A histidine lies in a loop near the C-terminus of RNA 2'-phosphotransferase from Aeromonas veronii, offering a ring that can both stack against other side chains and form hydrogen bonds. This protein is the target, and the binder is an antibody Fv. All structures and outcomes here come from a computer model, so they are plausible predictions that no experiment has checked.

Target sequence: MPPIALYHSTSPELARIILKDGLLPMGRQYVHLSIDIDTAIQVGRRKSNKPVLLQIETDGAMKNGTIFYRGNDIVWLANHISSEFIASHVQE

Starting design: VH: EVQLQQSGTVLARPGASVKMSCEASGYTFKDYFMHWLKKRPGQGLEWIGTIFPYNGVTSYNQRFKGKAKLTAVTSTSTAYMELSSLTNEDSAVYYCTRYQLLSKRSKYFDYWGQGTTLTVSS VL: DIQMTQTTSSLSASLGDRVTISCRASQDIENLLTWYQQKPDGTVKLLIYYASNLQSGVPSRFSGSGSGTDYSLTISNLEQEDVANYFCQQSFSLPFTFGGGTKLEIK

Predicted starting complex, target first:
């Protein structure tokens, strides 16, 4: 059972795409999601010096067909996540 | 259990400044936006602004830019709002509230402080 | 800014009644409408989010409905503890805006 919230952090440009089209594996087998904000921010800084933090509602995503897998102690994996279950911590 | 404890009633004169506090407990303070609201008698609540304590980033209602300043201290799990250049229009009850942001559909203020009353009198 | 209007400022009803409180937005807010209860002691409680989703721990006699610009909160089988101020909030766009509230009293 995944936590109620999982996190993904990326560049502002990719964040806009994700908020519109959903979070897709993008050449990987799975989408990688962090269990906490600290880890997500560190990963996002590899893509931008001003990363955007995204939050995923796991209960809604699972009811919509997303399958979550435990990757390790701090990472979960998913096949895809509809933009309906993704929120930005940037104001909008 | 989540609790937001706000500082006590403030009596102030016009032109002064006041700093009020909101102490959080029962959750990871830095991981949730904290919002501030203003309530005057006979009027609906007004949104003042928000702070993300993790990194200190703020966003303000245009009406309150220059009037309100939001800060947070993660080591004490406390959010602060400073109101400057006080006038009679600033007399109100002020609330802090935790913002739950799960998704586009699931976003709301789930826990509220008890309110801080500010009275500005000439 | 999106204006939120609750035309009924106060409402009086009897125990066991069904009451409906209305909230209107100045534009389509796509069901991003939340209902709150403020008790006479000042405490605020979340009741309904996304127009119709009942918050955990809220009695099922509370329900929300509506879409677009017109939304409603319904309280069935009214109880004494329901004496409170009820107000709506839109989360569609910043700044967040609130209805003026509807005070519910028991006859």
């Amino acid at each position: 059972m995944p936590p109620i919230a999982l996190y993904h952090s990326t560049s502002p440009e990719l964040a806009r795409i994700i908020l519109k089209d959903g979070l897709l594996p993008m050449g990987r087998q799975y989408v990688h999601l962090s269990i906490d904000i600290d880890t997500a921010i560190q990963v996002g800084r590899r893509k931008s010096n001003k990363p955007v933090l995204l939050q995923i509602e796991t209960d809604g995503a699972m009811k919509n067909g997303t399958i979550f897998y435990r990757g390790n102690d701090i990472v979960w994996l998913a096949n895809h996540i509809s933009s309906e279950f993704i929120a930005s911590h940037v104001q909008e | 259990e989540v609790q937001l404890q706000q500082s006590g009633t403030v009596l102030a004169r016009p032109g002064a400044s006041v700093k009020m506090s909101c102490e959080a407990s029962g959750y990871t303070f830095k991981d949730y936006f904290m919002h501030w609201l203003k309530k005057r008698p006979g009027q609906g609540l007004e949104w003042i602004g928000t702070i993300f304590p993790y990194n200190g980033v703020t966003s303000y209602n245009q009406r309150f830019k220059g009037k309100a300043k939001l800060t947070a201290v993660t080591s004490t799990s406390t959010a602060y709002m400073e109101l400057s250049s006080l006038t009679n229009e600033d007399s109100a009850v002020y609330y802090c509230t935790r913002y739950q942001l799960l998704s586009k559909r699931s976003k709301y203020f789930d826990y509220w402080g008890q309110g801080t009353t500010l009275t500005v009198s000439s | 800014d999106i204006q939120m209007t609750q035309t009924t400022s106060s409402l009086s009803a009897s125990l066991g009644d069904r009451v409906t409180i209305s909230c209107r937005a100045s534009q389509d807010i796509e069901n991003l409408l939340t209902w709150y209860q403020q008790k006479p002691d000042g405490t605020v409680k979340l009741l309904i989010y996304y127009a119709s989703n009942l918050q955990s721990g809220v009695p099922s006699r509370f329900s929300g409905s509506g879409s677009g610009t017109d939304y409603s909160l319904t309280i069935s089988n009214l109880e004494q503890e329901d004496v409170a101020n009820y107000f709506c909030q839109q989360s569609f766009s910043l700044p967040f805006t609130f209805g003026g509230g509807t005070k519910l009293e028991i006859k």

Numbering is sequential along each chain, and binder residues are marked VH or VL. Each variant is built on the running best and compared with it. That is initially the starting design, which the model cannot place reliably on the target.

## Variant 1

What follows from the CDR-H3 replacements VH S103N, K104M and S106E?

Prediction: The combination is computed to be unfavorable and is dropped. It makes the loop more negative by removing a lysine and adding a glutamate. Neither design has a dependable placement, so contacts cannot explain the result.

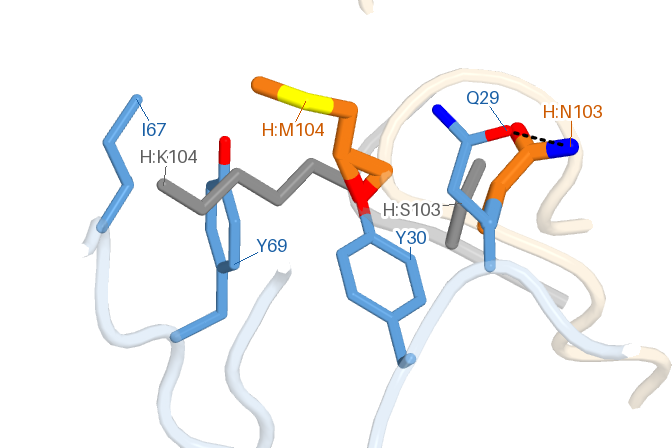
VH K104M and S103N near target Q29, Y30, I67 and Y69, with the old binder laid onto the new pose, old side chains gray, new ones orange and target residues blue. Throughout, dashed lines are the polar contacts of just the one model drawn; the description keeps to bonds found in a majority of the models.

## Variant 2

How does the design fare with VH S106R in CDR-H3 and VL F92N in CDR-L3?

Prediction: This variant is predicted to bind more tightly and becomes the running best. A defined complex emerges, in which VH R106 lies against target E57 and forms salt bridges with E57 and D59. Arginine's long, positive side chain suits this acidic patch. VL N92 makes no lasting contact, so the arginine is the likelier cause, although the two replacements are not separated.

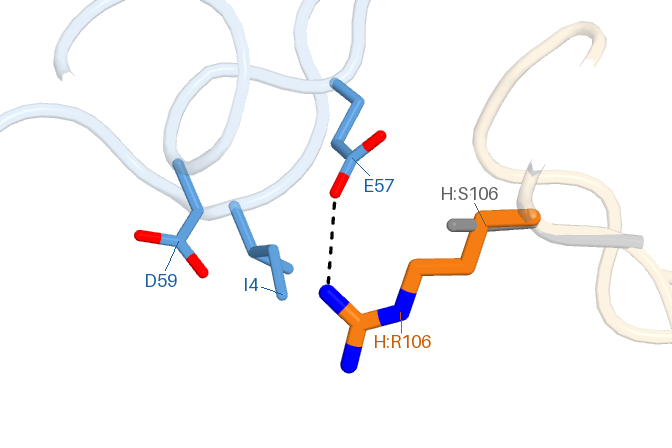
VH S106R with target I4, E57 and D59.

## Variant 3

What happens with VH F52Y in CDR-H2, together with VH L101F and R106T in CDR-H3?

Prediction: Binding is predicted to be much weaker. In the running best, VH F52 touches target H89, while VH L101 rests against target A87 and H89 and hydrogen-bonds through its backbone to target Q55. The variant has no reliable placement. Larger side chains may crowd the histidine, and threonine cannot replace the arginine's salt bridges, but the effects cannot be separated.

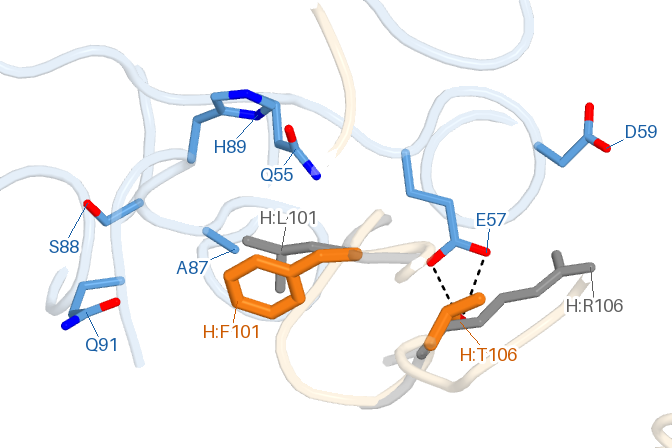
VH L101F and R106T with target Q55, E57, D59, A87 and H89.

## Variant 4

What is the effect of VH F33L, Y54R and R106K, one in each heavy-chain CDR?

Prediction: The set is computed to be strongly unfavorable. Before the change, VH F33 contacts target H89, and VH Y54 lies across target I37, D38 and I41, hydrogen-bonding to D38. Afterward, the model cannot settle on a complex. Arginine may cover the helix's isoleucines less well than tyrosine, and lysine keeps the charge of VH R106 but lacks its broad hydrogen-bonding tip.

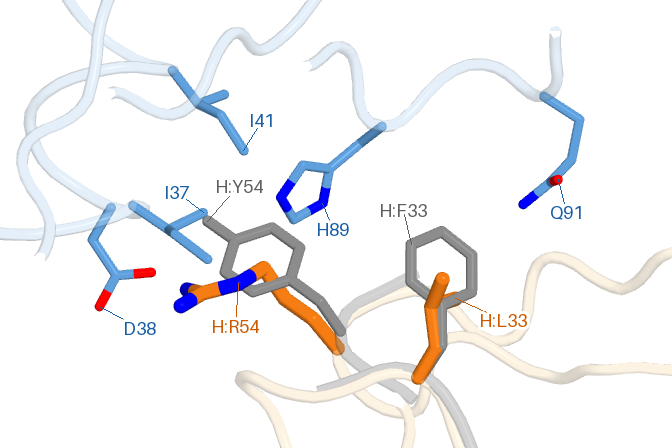
VH Y54R and F33L, laid onto the earlier design's pose, with target I37, D38, I41 and H89.

## Variant 5

Where does VH D31I in CDR-H1 lead when combined with VH S103F and R106N?

Prediction: This variant is predicted to bind far more weakly. VH D31 normally touches target I37, and VH S103 sits against target E57 and F85, hydrogen-bonding to E57. No convincing placement survives the replacements. Phenylalanine cannot donate that bond and asparagine cannot form a salt bridge, so weakened contact with target E57 is a plausible cause.

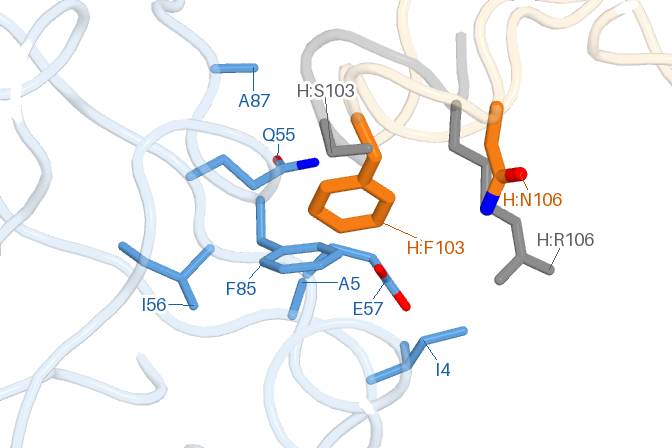
VH S103F and R106N with target Q55, E57, F85 and A87.

## Variant 6

What if VH D31R accompanies VH F33L and R106K?

Prediction: The result is computed to be highly unfavorable. The original residues meet target I37, H89 and the acidic patch, respectively, whereas the variant's position is uncertain. VH F33L and R106K also appear in variant 4, which casts suspicion on that pair and leaves the effect of the charge reversal at VH 31 unknown.

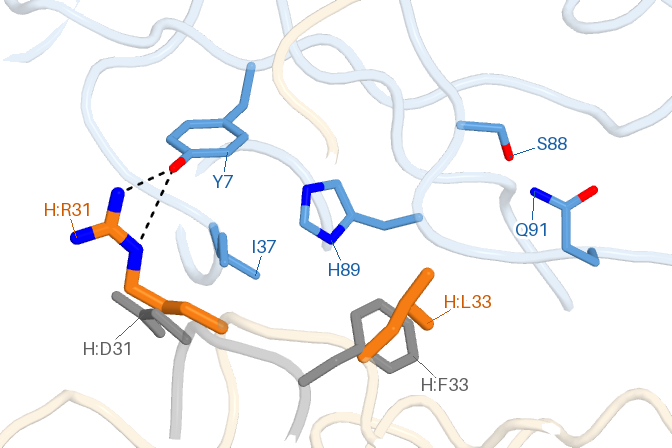
VH D31R and F33L with target Y7, I37 and H89.

## Variant 7

What does VH D31S do alone?

Prediction: The variant is predicted to bind more weakly. Aspartate rests against target I37, while the shorter serine only grazes target I37 and H89. Since the aspartate has no salt bridge to lose, reduced surface contact with the helix is a reasonable explanation.

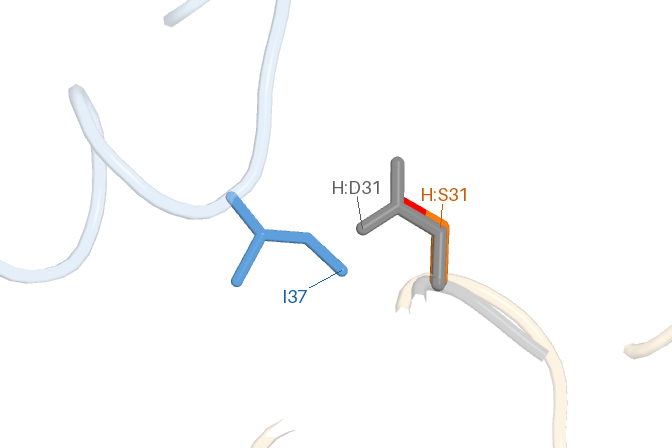
VH D31S with target I37.

## Variant 8

How does the single replacement VH R106Y compare with the running best?

Prediction: It is computed to be strongly unfavorable. Tyrosine is large and can hydrogen-bond, but it has no positive charge to pair with target E57 and D59, and the model no longer finds a trustworthy complex. This isolated change shows that VH 106 matters and suggests that bulk cannot substitute for the arginine's salt bridges.

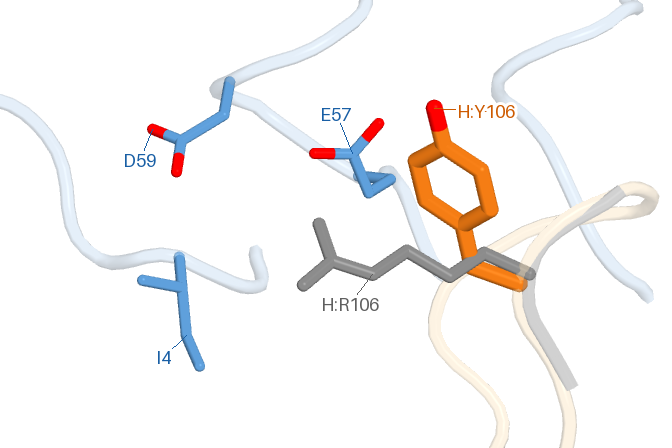
VH R106Y with target I4, E57 and D59.

## Variant 9

What comes of pairing VH F33T with VH Y54H?

Prediction: Weaker binding is predicted, and the placement becomes uncertain. Threonine offers target H89 less surface than phenylalanine does. Histidine could still hydrogen-bond to target D38, but its smaller ring may cover I37 and I41 less fully. Either replacement could be responsible.

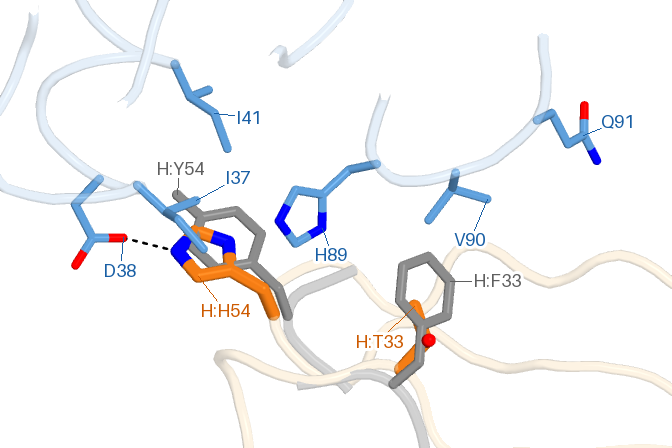
VH Y54H and F33T with target I37, D38, I41 and H89.

## Variant 10

How do VH Y54F and S103P affect the design?

Prediction: Together they are computed to be very unfavorable, leaving no dependable complex. Each removes a hydroxyl that hydrogen-bonds to a target carboxylate: D38 for the tyrosine and E57 for the serine. Proline also restricts the CDR-H3 backbone, so the lost bonds may be only part of the explanation.

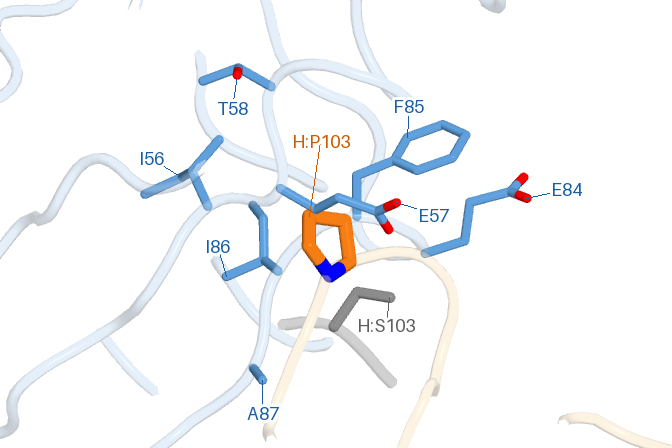
VH S103P, laid onto the earlier design's pose, with target E57, E84, F85 and I86.

## Variant 11

What is expected from VH K30T in CDR-H1 and VH L102F in CDR-H3?

Prediction: The pair is predicted to bind much more weakly. VH K30 forms a salt bridge with target D38, which threonine cannot make. VH L102 touches target I4 and E57 and shares a backbone hydrogen bond with E57, an arrangement that a rigid ring might disturb. The variant cannot be placed reliably, so both explanations remain tentative.

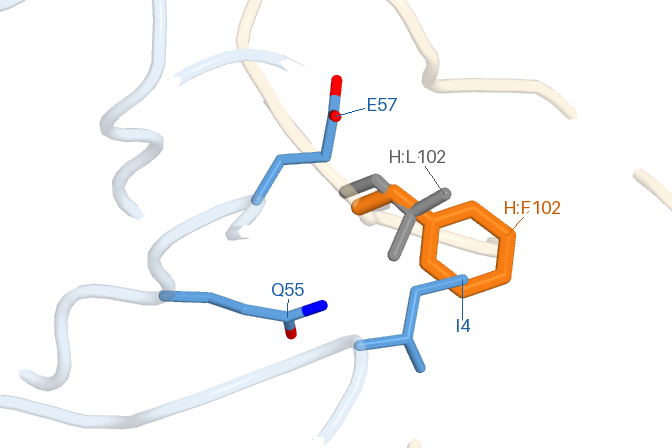
VH L102F with target I4, Q55 and E57.

## Variant 12

What happens with VH V57K in CDR-H2, plus VL S91G and F96L in CDR-L3?

Prediction: The combination is computed to be favorable, and all three replacements enter the running best. None of these positions touches the target consistently before or after, so direct contacts do not explain the gain. Changes in loop shape or overall charge are possibilities.

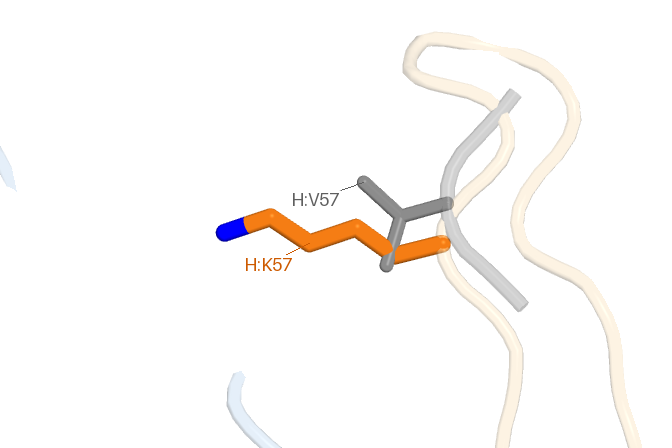
VH V57K, with no target residue close enough to be drawn.

## Variant 13

What is the effect of VH S103Q alone?

Prediction: Far weaker binding is predicted. Serine fits against target E57 and F85 while hydrogen-bonding to E57, but with glutamine the model loses a well-defined complex. Glutamine can also donate hydrogen bonds, which suggests that this position needs a short side chain as well as a polar one.

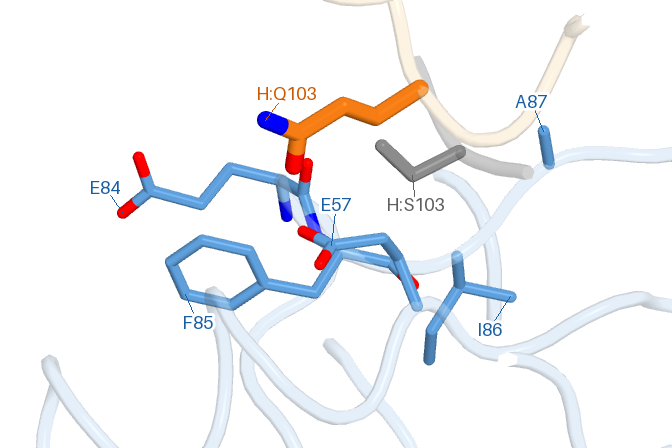
VH S103Q with target E57, E84, F85 and I86.

## Variant 14

How does the design respond to VH F33E?

Prediction: This variant is predicted to bind much more tightly and becomes the running best. Phenylalanine simply leans against target H89. Glutamate keeps that contact and adds hydrogen bonds to H89 and the backbone of target V90, which probably secure this end of the site. Leucine and threonine, tried here only in combinations, lack its carboxylate.

Nearby, VH T50 gains contact with target V90, and the previously introduced VH K57 now reaches target V90 and E92. The gain comes despite the loss of the VH R106 salt bridge to target D59, and of contacts from VH L102 to target I4 and VL L94 to target Q91.

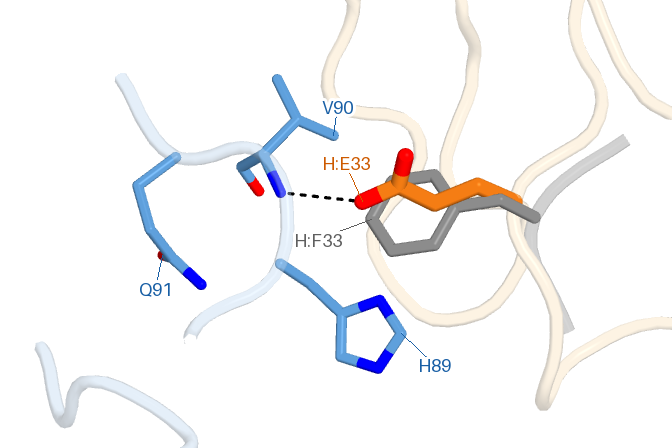
VH F33E with target H89, V90 and Q91.

## Variant 15

What does VH S103L do in this background?

Prediction: The replacement is computed to be strongly unfavorable. Leucine touches target A87 instead of E57 and F85, the serine's hydrogen bond disappears, and the binder shifts. VH D31 gains a hydrogen bond to the backbone of target I37, but VH E33 loses its bonds to target H89 and V90, and VH T50 leaves V90. As with glutamine, extra bulk seems hard to accommodate here.

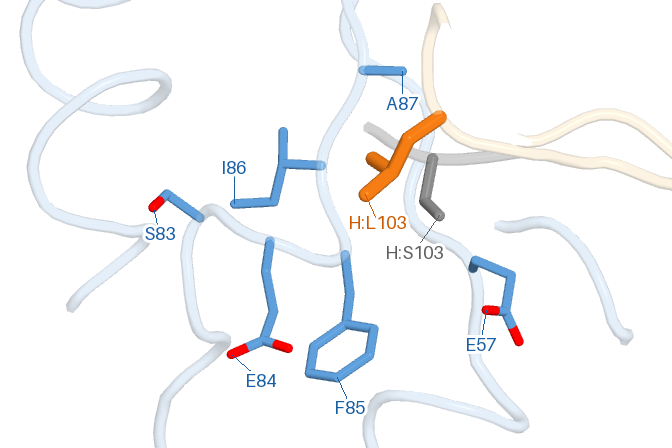
VH S103L with target E57, F85, I86 and A87.

## Variant 16

What follows from VH Y54H, L102V and R106K?

Prediction: Binding is predicted to weaken greatly. VH H54 keeps the hydrogen bond to target D38 and contact with I37, but loses I41. VH V102 still touches target E57 without the backbone hydrogen bond, and VH K106 only brushes E57, with no salt bridge. New contacts from VH E33 and F52 to target V90 apparently do not compensate, though no single replacement can be blamed.

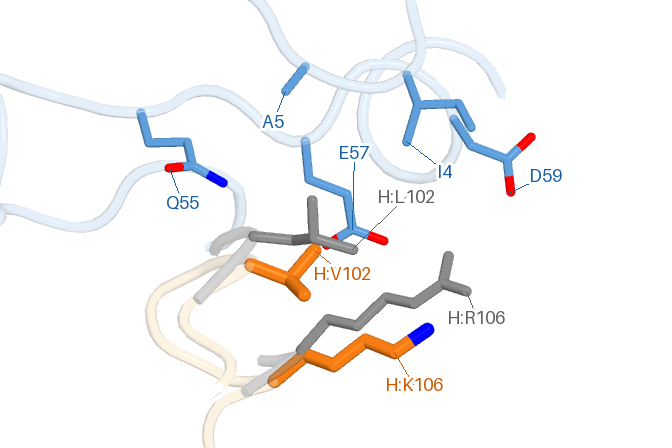
VH L102V and R106K with target I4, Q55, E57 and D59.

## What this target wants

The overall best is variant 14, predicted to bind far more tightly than the starting design through a confidently modelled interface. It carries VH F33E, V57K and S106R, with VL S91G, F92N and F96L.

Final design: VH: EVQLQQSGTVLARPGASVKMSCEASGYTFKDYEMHWLKKRPGQGLEWIGTIFPYNGKTSYNQRFKGKAKLTAVTSTSTAYMELSSLTNEDSAVYYCTRYQLLSKRRKYFDYWGQGTTLTVSS VL: DIQMTQTTSSLSASLGDRVTISCRASQDIENLLTWYQQKPDGTVKLLIYYASNLQSGVPSRFSGSGSGTDYSLTISNLEQEDVANYFCQQGNSLPLTFGGGTKLEIK

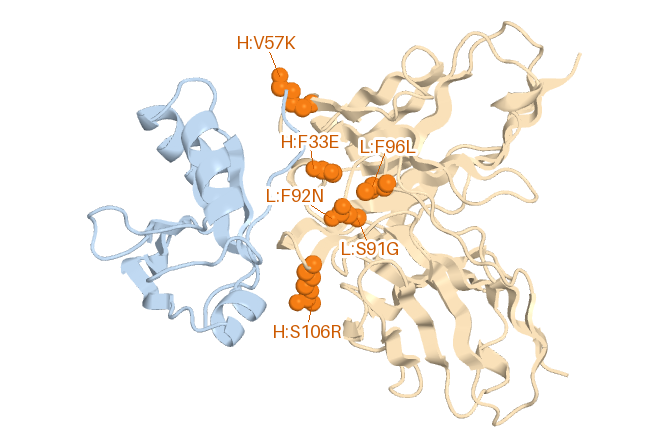
The whole final complex, with the target pale blue, the binder pale orange and side chains that differ from the start as orange spheres.

The predictions favor an interface carried by VH. Around target E57, they favor arginine at VH 106 for a salt bridge and a small hydrogen-bond donor, serine, at VH 103. The CDR-H3 backbone bonds to target Q55, E57 and I86 through VH L101, L102 and K104, while VH R105 pairs with target E84.

Around target H89, they favor glutamate at VH 33 for hydrogen bonding, with the hydrophobic VH F52 and L101 alongside. VH T50 and K57 meet target V90, and the lysine also pairs with target E92. On the target helix, the favored arrangement has VH Y54 covering I37 and I41 and bonding to D38, VH K30 pairing with D38, and VH D31 touching I37.

The clearest things to avoid are larger side chains at VH 103, tyrosine at VH 106 and serine at VH 31. Other replacements of VH R106, even lysine, and those of VH Y54 are also disfavored, though that evidence comes only from combinations.